The target was a DUF4440 domain-containing protein from Rhizobiaceae. Its binding site combined helical residues, several of them acidic, with neighbouring strands and proline-containing loops. The binder was an antibody Fv, with its heavy chain (HC) and light chain (LC) each numbered sequentially. All structures and outcomes came from computational prediction, and none was confirmed experimentally.

Target sequence: MAEDFWKFEQSLWVEGTPAYEKLLHPNCIMVFPAPAGIMGAEAVLNGIDGAPRWLSVKLDEQSSLEANGETVILAYRAEGRRQGSPAYWAFCSSTYVRHAGEWRIIQHQQTPIA

Starting Fv: VH: DVQLQESGPSLVKPSQTLSLTCSVTGDSSSSYLWSWIRKFPGNRLEYMGFVFRTGLSSYNPSLKSRISITRDTSKNQYYLDLNSVTTEDTATYYCANTRRDYWGQGTLVTVSA VL: DIVLTQSPATLSVTPGNSVSLSCRASQSVSIYLHWYQQKSHESPRLLIKYISELESGIPSRFSGSGSGTDFTLSINSVETEDFGMYFCQQDMGQFRTFGGGTKLEIK

Folding the sequences together gives this model.
């Protein structure tokens, strides 16, 4: 792929709001573990700005699918680390679409791993 | 200290386009989207839509083909255009950054023949 | 669309008494329920976010509670500055909606 979607994905975890301003599609839908649940783009921005930042994330078991020249799906296992908390583990998916000449994330889901 | 000020006509005729400007002053560097909200007579509020600072917009489906929200970053201004208005579009129009709870003072627009 | 129904439409109260304002959603809005106050000739002001989180600078006599579809704004010992309109608002999805409002007025 011409773009490094794994760098985009990494930035959304660790860089927070600046990455979202660059990558977020205005009609994006994200699905997070309870209680956050299903969020539209504005709710995501509000939540990211108020949430503790991930100090690091490891994106393992990477799989990608180019559905066509304008849609890319990522699937992976995340290991996220925050200050003062145990590591967070989740299986994740993200969908990027080409919108106005740029790639934007339109979907993300996290399924926590116990 | 971010300040928002709506400006535009107070009277618009039916079938015309309602055009408003939101002027933003102060340090808005941490504000990433701007919204338009209107209050009808009888105090009902309606969220109309928003524009990202980068220029991408999302709109309330009830307004879909009639609304455009745009921006000019060099002027730090955000614009509402509402096409084909009727008397039912009479309302006080607010621009806002709801993430930061910033609101303009509101501007009453009356749609009347 | 998620419809928010507020009741009562008008609530008359003597300062010093306590009140509760109701907001019911047509479907669950999870935690994405917020409360705004609007006094005459003023813009809306955020009071409570995420059901029960008091916004900075809001007096502790305001509180929020509820879950899922049924939510309550409580004002303990109403003060004269509290009179005005109160709106609940949800932003679970892309499109936020507001309740019809409750007017709090002096008895």
């Amino acid at each position: 792929m011409a773009e490094d979607f794994w760098k985009f994905e990494q930035s959304l975890w660790v860089e927070g709001t600046p990455a979202y301003e660059k990558l977020l599609h205005p009609n994006c839908i994200m699905v997070f573990p309870a209680p956050a649940g299903i969020m539209g783009a504005e709710a995501v921005l509000n939540g990211i700005d108020g949430a503790p930042r991930w100090l690091s994330v490891k994106l393992d078991e990477q799989s990608s699918l180019e559905a066509n020249g304008e849609t890319v799906i990522l699937a992976y296992r995340a290991e996220g680390r925050r200050q003062g908390s145990p590591a967070y583990w989740a299986f994740c998916s993200s969908t990027y679409v080409r919108h106005a000449g740029e790639w934007r994330i339109i979907q993300h889901q996290q399924t926590p791993i116990a | 200290d971010v300040q928002l000020q709506e400006s535009g006509p107070s009277l618009v005729k039916p079938s015309q386009t309602l055009s408003l400007t939101c002027s933003v002053t102060g340090d808005s560097s941490s504000s990433y989207l701007w919204s338009w909200i209107r209050k009808f007579p009888g105090n009902r509020l309606e969220y109309m839509g928003f524009v990202f600072r980068t220029g991408l917009s999302s709109y309330n489906p009830s307004l879909k083909s009639r609304i455009s929200i745009t921006r000019d970053t060099s002027k730090n201004q955000y614009y509402l255009d509402l096409n084909s208005v009727t008397t039912e579009d009479t309302a006080t129009y607010y621009c806002a950054n709801t993430r930061r709870d910033y609101w303009g003072q509101g501007t009453l627009v009356t749609v009347s023949a | 669309d998620i419809v928010l129904t507020q009741s009562p439409a008008t609530l008359s109260v003597t300062p010093g008494n306590s009140v509760s304002l109701s907001c019911r959603a047509s479907q669950s809005v999870s935690i994405y329920l917020h409360w705004y106050q609007q006094k005459s000739h003023e813009s809306p002001r955020l009071l409570i976010k995420y059901i029960s989180e008091l916004e900075s600078g809001i007096p502790s006599r305001f509180s929020g509670s509820g879950s899922g579809t049924d939510f309550t704004l409580s004002i303990n010992s109403v003060e004269t500055e509290d009179f005005g309109m109160y709106f609940c608002q949800q932003d679970m999805g892309q499109f936020r909606t507001f309740g019809g409002g409750t007017k709090l007025e002096i008895k």

In the starting model, the HC faced the target's acidic E21, E42 and D49 and its loop around P26, while the LC reached target P35 and A36. Each step edited the parent sequence, meaning the best design up to that point.

## Step 1: HC R99Y

Computationally, the binder carrying HC R99Y, in CDR-H3, bound favorably compared with the starting sequence. The arginine had packed against target N46 and D49, forming a salt bridge with the latter. Tyrosine gave up that bridge and lay against target E42 and N46, while LC I31 gained contact with target P35. An aromatic ring may have fitted this helical surface better than a flexible, charged chain. The edit was carried forward.

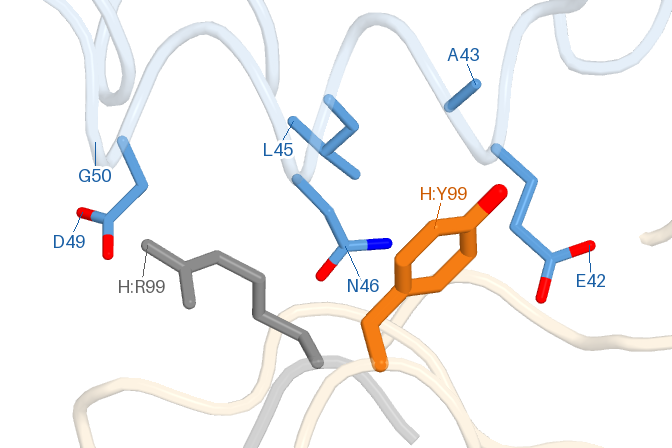
HC R99Y near target E42, N46 and D49, with the old side chain in gray, the new one in orange and target residues in blue. The close-ups each come from a single predicted structure, whose polar contacts are dashed; the text goes by what most predictions agree on, which may be fewer bonds.

## Step 2: LC Y32H

Variant LC Y32H, in CDR-L1, behaved as an improved binder in the prediction. Histidine preserved the tyrosine's hydrogen bond to the backbone of target A36 but no longer packed against that residue. The smaller ring may have made the bond with less crowding, although the contacts alone did not explain the gain. This edit also entered the parent sequence.

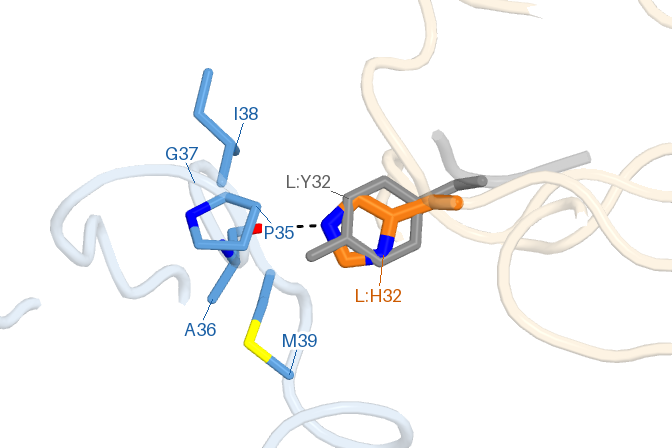
LC Y32H beside target P35, A36 and M39.

## Step 3: HC T54H

With HC T54H, in CDR-H2, the binder likely ranked below the parent sequence. Threonine had only grazed target E21 and R104, whereas histidine packed on E21 and hydrogen-bonded to its backbone and to R104. However, HC Y32 lost its contacts with target L45 and D49, including a hydrogen bond to D49. The new bonds apparently did not repay that loss, and the edit was dropped.

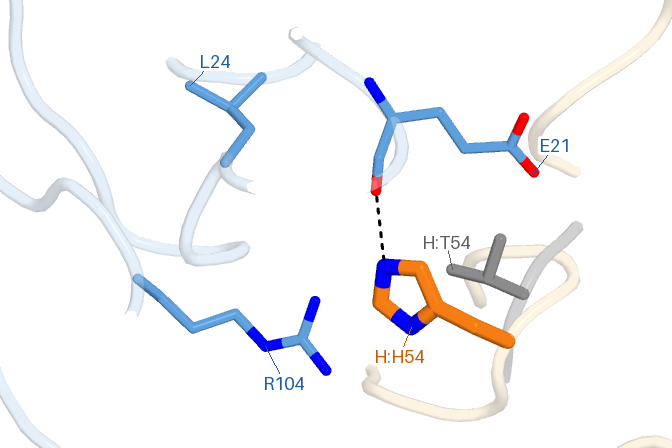
HC T54H with target E21, L24 and R104.

## Step 4: HC F50Q with LC I31L

With the parent sequence as the baseline, HC F50Q/LC I31L sharply lowered predicted affinity. In CDR-H2, glutamine hardly reached target P26, against which the phenylalanine had rested. In CDR-L1, leucine maintained the isoleucine's contact with target P35. HC T54 gained contact with target E21, but HC Y47 lost its hydrogen bond to target E42, and HC F52 left target L24 and H25. Removal of the ring was the more plausible cause, though the edits were not separated. Neither was kept.

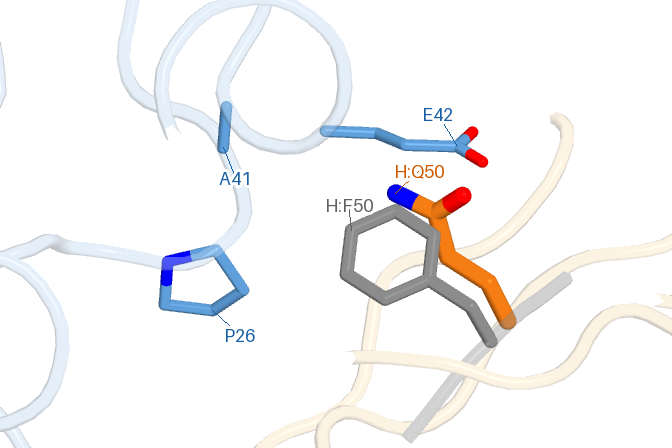
HC F50Q near target P26, A41 and E42.

## Step 5: HC S57A

Computationally, the binder carrying HC S57A bound comparably to the parent sequence. Both side chains at this CDR-H2 position made only marginal contact with target P26, so the hydroxyl seemed to contribute little. The parent sequence kept serine.

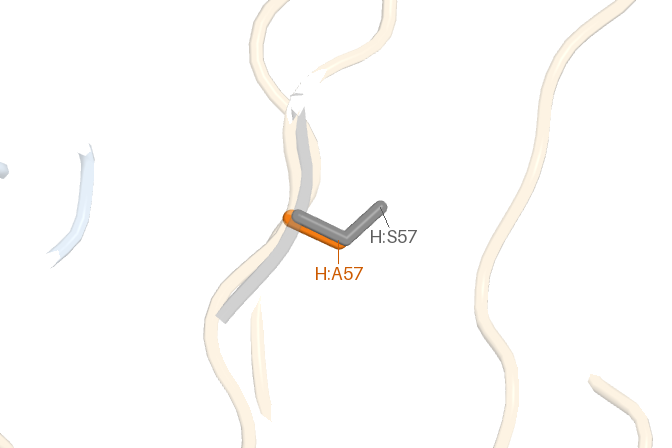
HC S57A, with no target residue close enough to be drawn.

## Step 6: HC F50L

Variant HC F50L was predicted to be a severely compromised binder. Leucine, like glutamine before it, only brushed target P26 and E42. HC Y32 lost contact with target L45, and LC Q94 lost its hydrogen bond to the P26 backbone, despite new packing of LC H32 and M92 on target M39 and I38. Hydrophobicity alone thus appeared insufficient: proline packs well against a flat aromatic face, which neither replacement offered. Phenylalanine was retained.

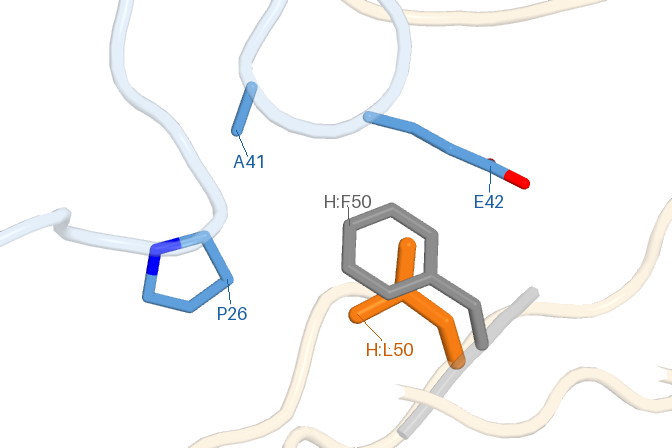
HC F50L near target P26, A41 and E42.

## Step 7: HC S35T

With HC S35T, the binder likely ranked alongside the parent sequence. Serine and threonine at this CDR-H1 position both lay at the edge of contact with target E42. A backbone hydrogen bond appeared between LC G93 and target I38, while the salt bridge from HC R100 to target D49 disappeared. These changes may have offset each other, and the edit was not adopted.

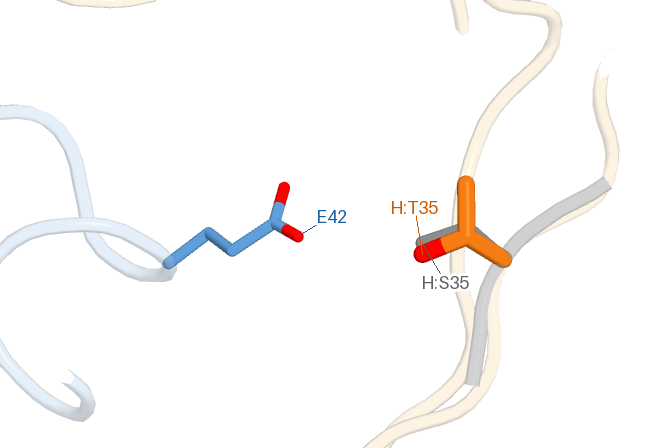
HC S35T beside target E42.

## Step 8: HC R53A with LC S30D

Relative to the parent sequence, HC R53A/LC S30D greatly reduced predicted affinity. HC R53, in CDR-H2, had formed a salt bridge with target E21, and LC S30, in CDR-L1, had hydrogen-bonded to the backbone of target P35. The variant could not be placed reliably on the target, so its contacts were unknown. Alanine cannot form a salt bridge, and aspartate adds negative charge facing an already acidic target. Either could have been responsible, and both were discarded.

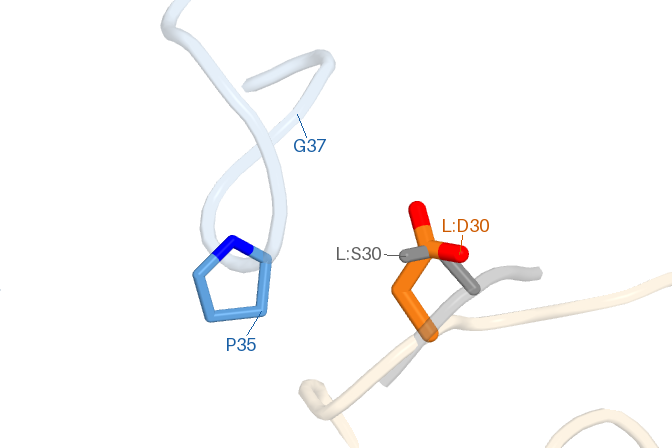
LC S30D near target P35 and G37.

## Step 9: HC F52H

Computationally, the binder carrying HC F52H bound far less favorably than the parent sequence. This CDR-H2 phenylalanine had bridged target L24, H25, P26 and L45. In a shifted pose, histidine kept only L45 and added a hydrogen bond to target D49. HC Y32 lost contacts with target E21, L45 and D49, and new contacts from HC L33, S35 and T54 did not compensate. The smaller, polar ring probably suited this largely nonpolar patch poorly, and it was not kept.

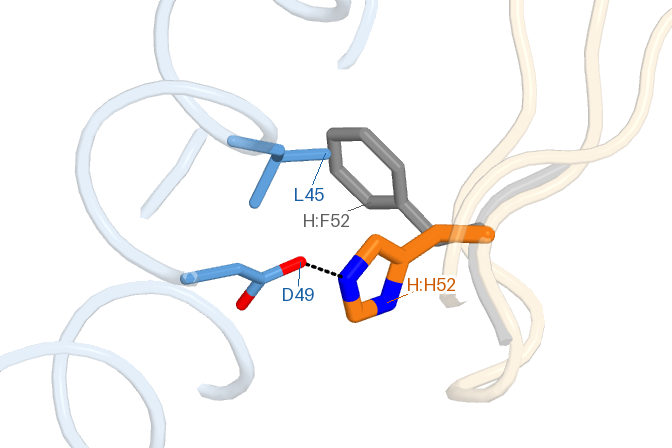
HC F52H with target L45 and D49, the old binder laid onto the new pose.

## Step 10: LC S30F/Q94V

Variant LC S30F/Q94V behaved as a weaker binder in the model. LC F30 packed on target G37 in place of the serine's hydrogen bond to the P35 backbone. In CDR-L3, LC V94 packed on target I29 but forfeited the glutamine's hydrogen bonds to target N27 and the P26 backbone. LC M92 also gained contact with target I38. Together, the edits traded hydrogen bonds for nonpolar contact, apparently a poor exchange along these loops, and both were dropped.

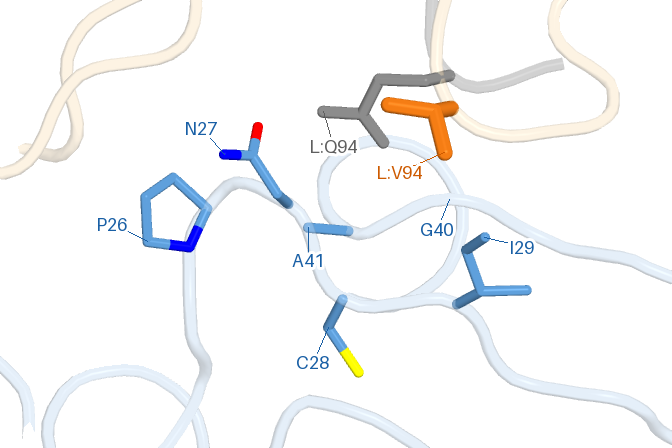
LC Q94V near target P26, N27 and I29.

## Step 11: HC F52A/Y99R

With HC F52A/Y99R, the binder likely ranked far below the parent sequence. Alanine made no lasting contact with the patch that phenylalanine had covered. The restored arginine formed salt bridges with target E21 and D49 and packed on L45 and N46, but HC Y32 lost D49 and LC Q94 lost its hydrogen bond to target N27. Since steps 1 and 9 had favored the parent residue at each position, both edits probably contributed. Neither was retained.

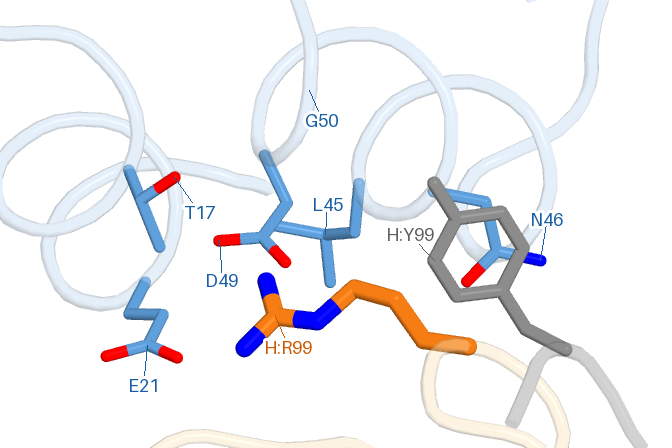
HC Y99R among target E21, L45, N46 and D49.

## Step 12: HC F52W

Against the parent sequence, HC F52W lowered predicted affinity by a wide margin. Tryptophan still packed on target L24 and L45 but lost H25 and P26, and LC Q94 lost its hydrogen bond to the P26 backbone. With smaller, polar and larger replacements all faring poorly, this patch appeared to select for the particular size and shape of phenylalanine, which remained in place.

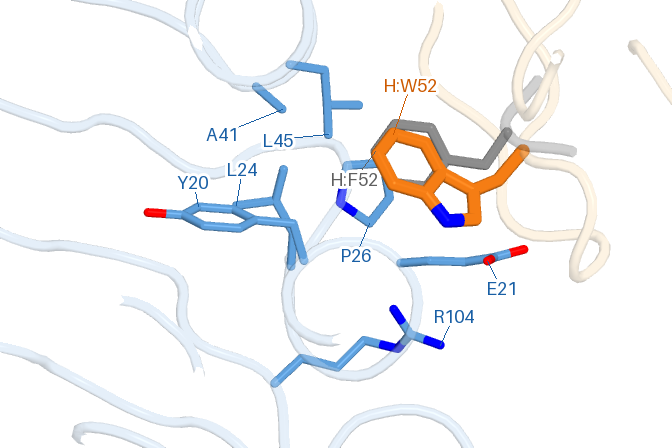
HC F52W among target L24, P26 and L45.

## Step 13: LC I31S

Computationally, the binder carrying LC I31S bound about as well as the parent sequence. Serine nearly abolished the isoleucine's packing on target P35, which suggested that this contact mattered little. The parent sequence was unchanged.

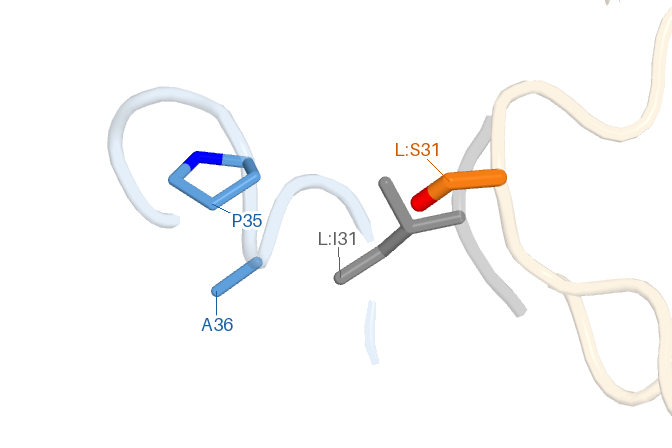
LC I31S beside target P35 and A36.

## Step 14: HC L56I/S57F

Variant HC L56I/S57F, in CDR-H2, was modelled as a much weaker binder. Isoleucine kept the leucine's contacts with target P26 and R104 but lost H99, while phenylalanine, like serine, scarcely reached P26. HC Y32 again lost target L45 and D49, although HC L33 and LC H32 gained packing on target L45 and M39. Altered branching at HC position 56 or added bulk at 57 may have disturbed the loop's fit. The pair was discarded.

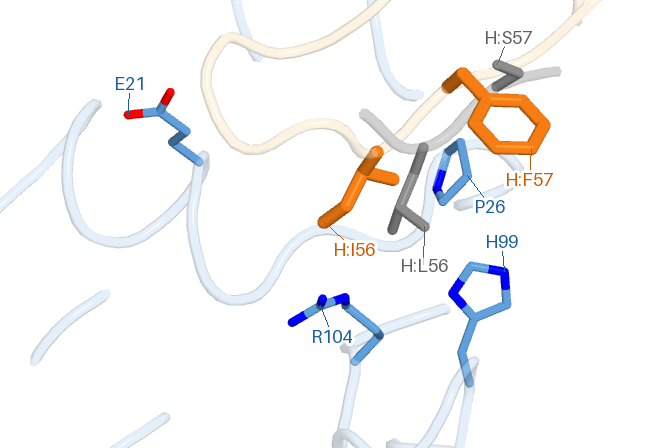
HC L56I/S57F near target P26, H99 and R104.

## Step 15: HC L56Y with LC D91R

With HC L56Y/LC D91R, the binder likely ranked far beneath the parent sequence. HC L56 had fitted against target P26, H99 and R104, whereas LC D91, in CDR-L3, had only skimmed target A43. No dependable pose emerged for the variant. Tyrosine may have been too bulky, or the charge reversal may have unsettled CDR-L3. Neither edit was carried forward.

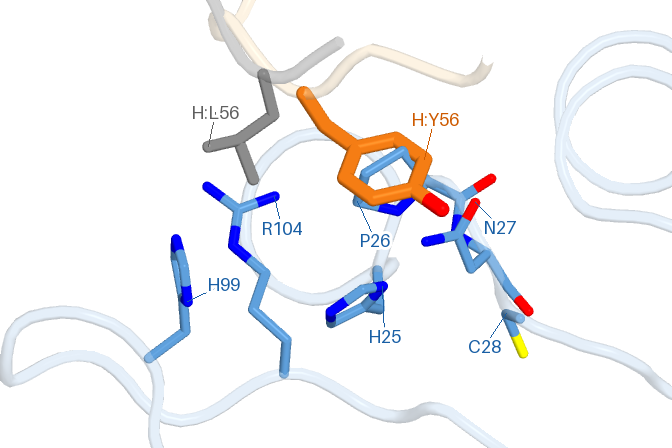
HC L56Y near target P26, H99 and R104, the variant laid onto the earlier design's pose.

## Step 16: HC L33Y with LC Q94N

Taking the parent sequence as the baseline, HC L33Y/LC Q94N raised predicted affinity. In CDR-H1, tyrosine kept the leucine's packing on target E42 and added both packing and a hydrogen bond to target N46. LC N94 replaced the glutamine's hydrogen bonds with one to the backbone of target N27, and packed on N27 and I29. HC Y32 lost contact with target L45. Both new residues combined packing with hydrogen bonding, which plausibly suited these polar surfaces, though neither could be credited alone. Both joined the parent sequence.

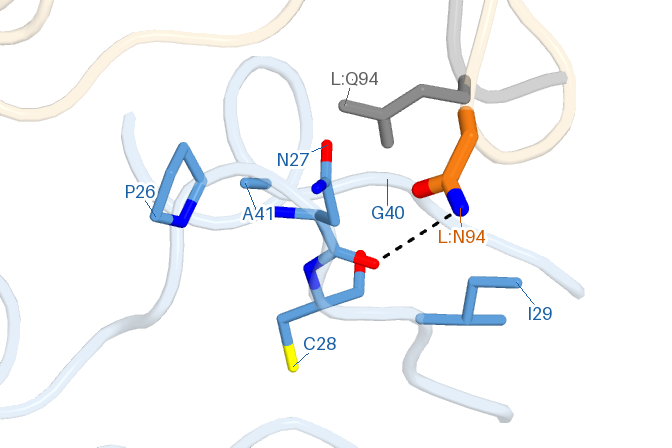
LC Q94N near target P26, N27 and I29.

## Step 17: HC R53K/Y99R

Computationally, the binder carrying HC R53K/Y99R bound unfavorably compared with the parent sequence. Lysine kept the positive charge but not the salt bridge to target E21. HC R99 bridged to target E21 and D49 instead, while still packing on N46. HC Y32 gained contacts with target L45 and the E21 backbone but lost T17 and D49. As in step 11, the arginine may have competed with HC Y32 for D49, although the lysine could have shared the cost. Both edits were dropped.

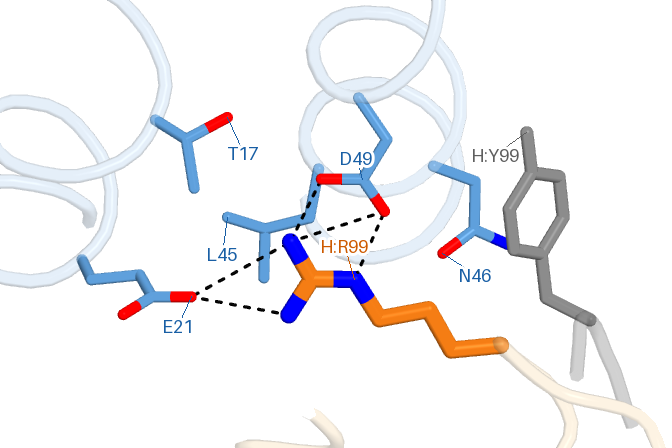
HC Y99R near target E21, N46 and D49, the old binder laid onto the new pose.

## The resulting design and the target's preferences

The best design came from step 16 and carried HC L33Y/R99Y and LC Y32H/Q94N. It was predicted to bind far better than the starting Fv, with a confidently modelled interface.

Final Fv: VH: DVQLQESGPSLVKPSQTLSLTCSVTGDSSSSYYWSWIRKFPGNRLEYMGFVFRTGLSSYNPSLKSRISITRDTSKNQYYLDLNSVTTEDTATYYCANTYRDYWGQGTLVTVSA VL: DIVLTQSPATLSVTPGNSVSLSCRASQSVSIHLHWYQQKSHESPRLLIKYISELESGIPSRFSGSGSGTDFTLSINSVETEDFGMYFCQQDMGNFRTFGGGTKLEIK

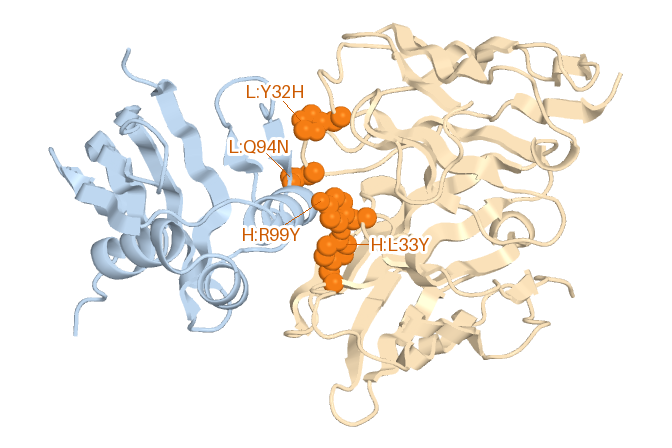
The whole final complex, with the target in pale blue, the binder in pale orange and side chains that differ from the start as orange spheres.

The predictions favored close-fitting nonpolar side chains around target P26: phenylalanine at HC positions 50 and 52 and, on evidence from paired edits only, leucine at 56. Along the target's helices, they favored tyrosine at HC position 99 against N46, and the best design also placed HC Y33 against E42 and N46 and HC Y32 against T17, E21 and D49. Salt bridges joined HC R53, HC R100 and LC R96 to target E21, D49 and E42, respectively, and HC Y47 hydrogen-bonded to E42. At the target's loops, the preferred designs used compact polar residues to bond with the backbone, LC H32 at A36 and LC N94 at N27. HC positions 35 and 57 and LC position 31 tolerated the small residues tried singly.

The predictions argued against replacing either phenylalanine, returning arginine to HC position 99, or exchanging the LC's hydrogen bonds for nonpolar packing. They also disfavored both pairs that removed HC R53, and every variant that separated HC Y32 from target D49, even when new hydrogen bonds or salt bridges formed elsewhere.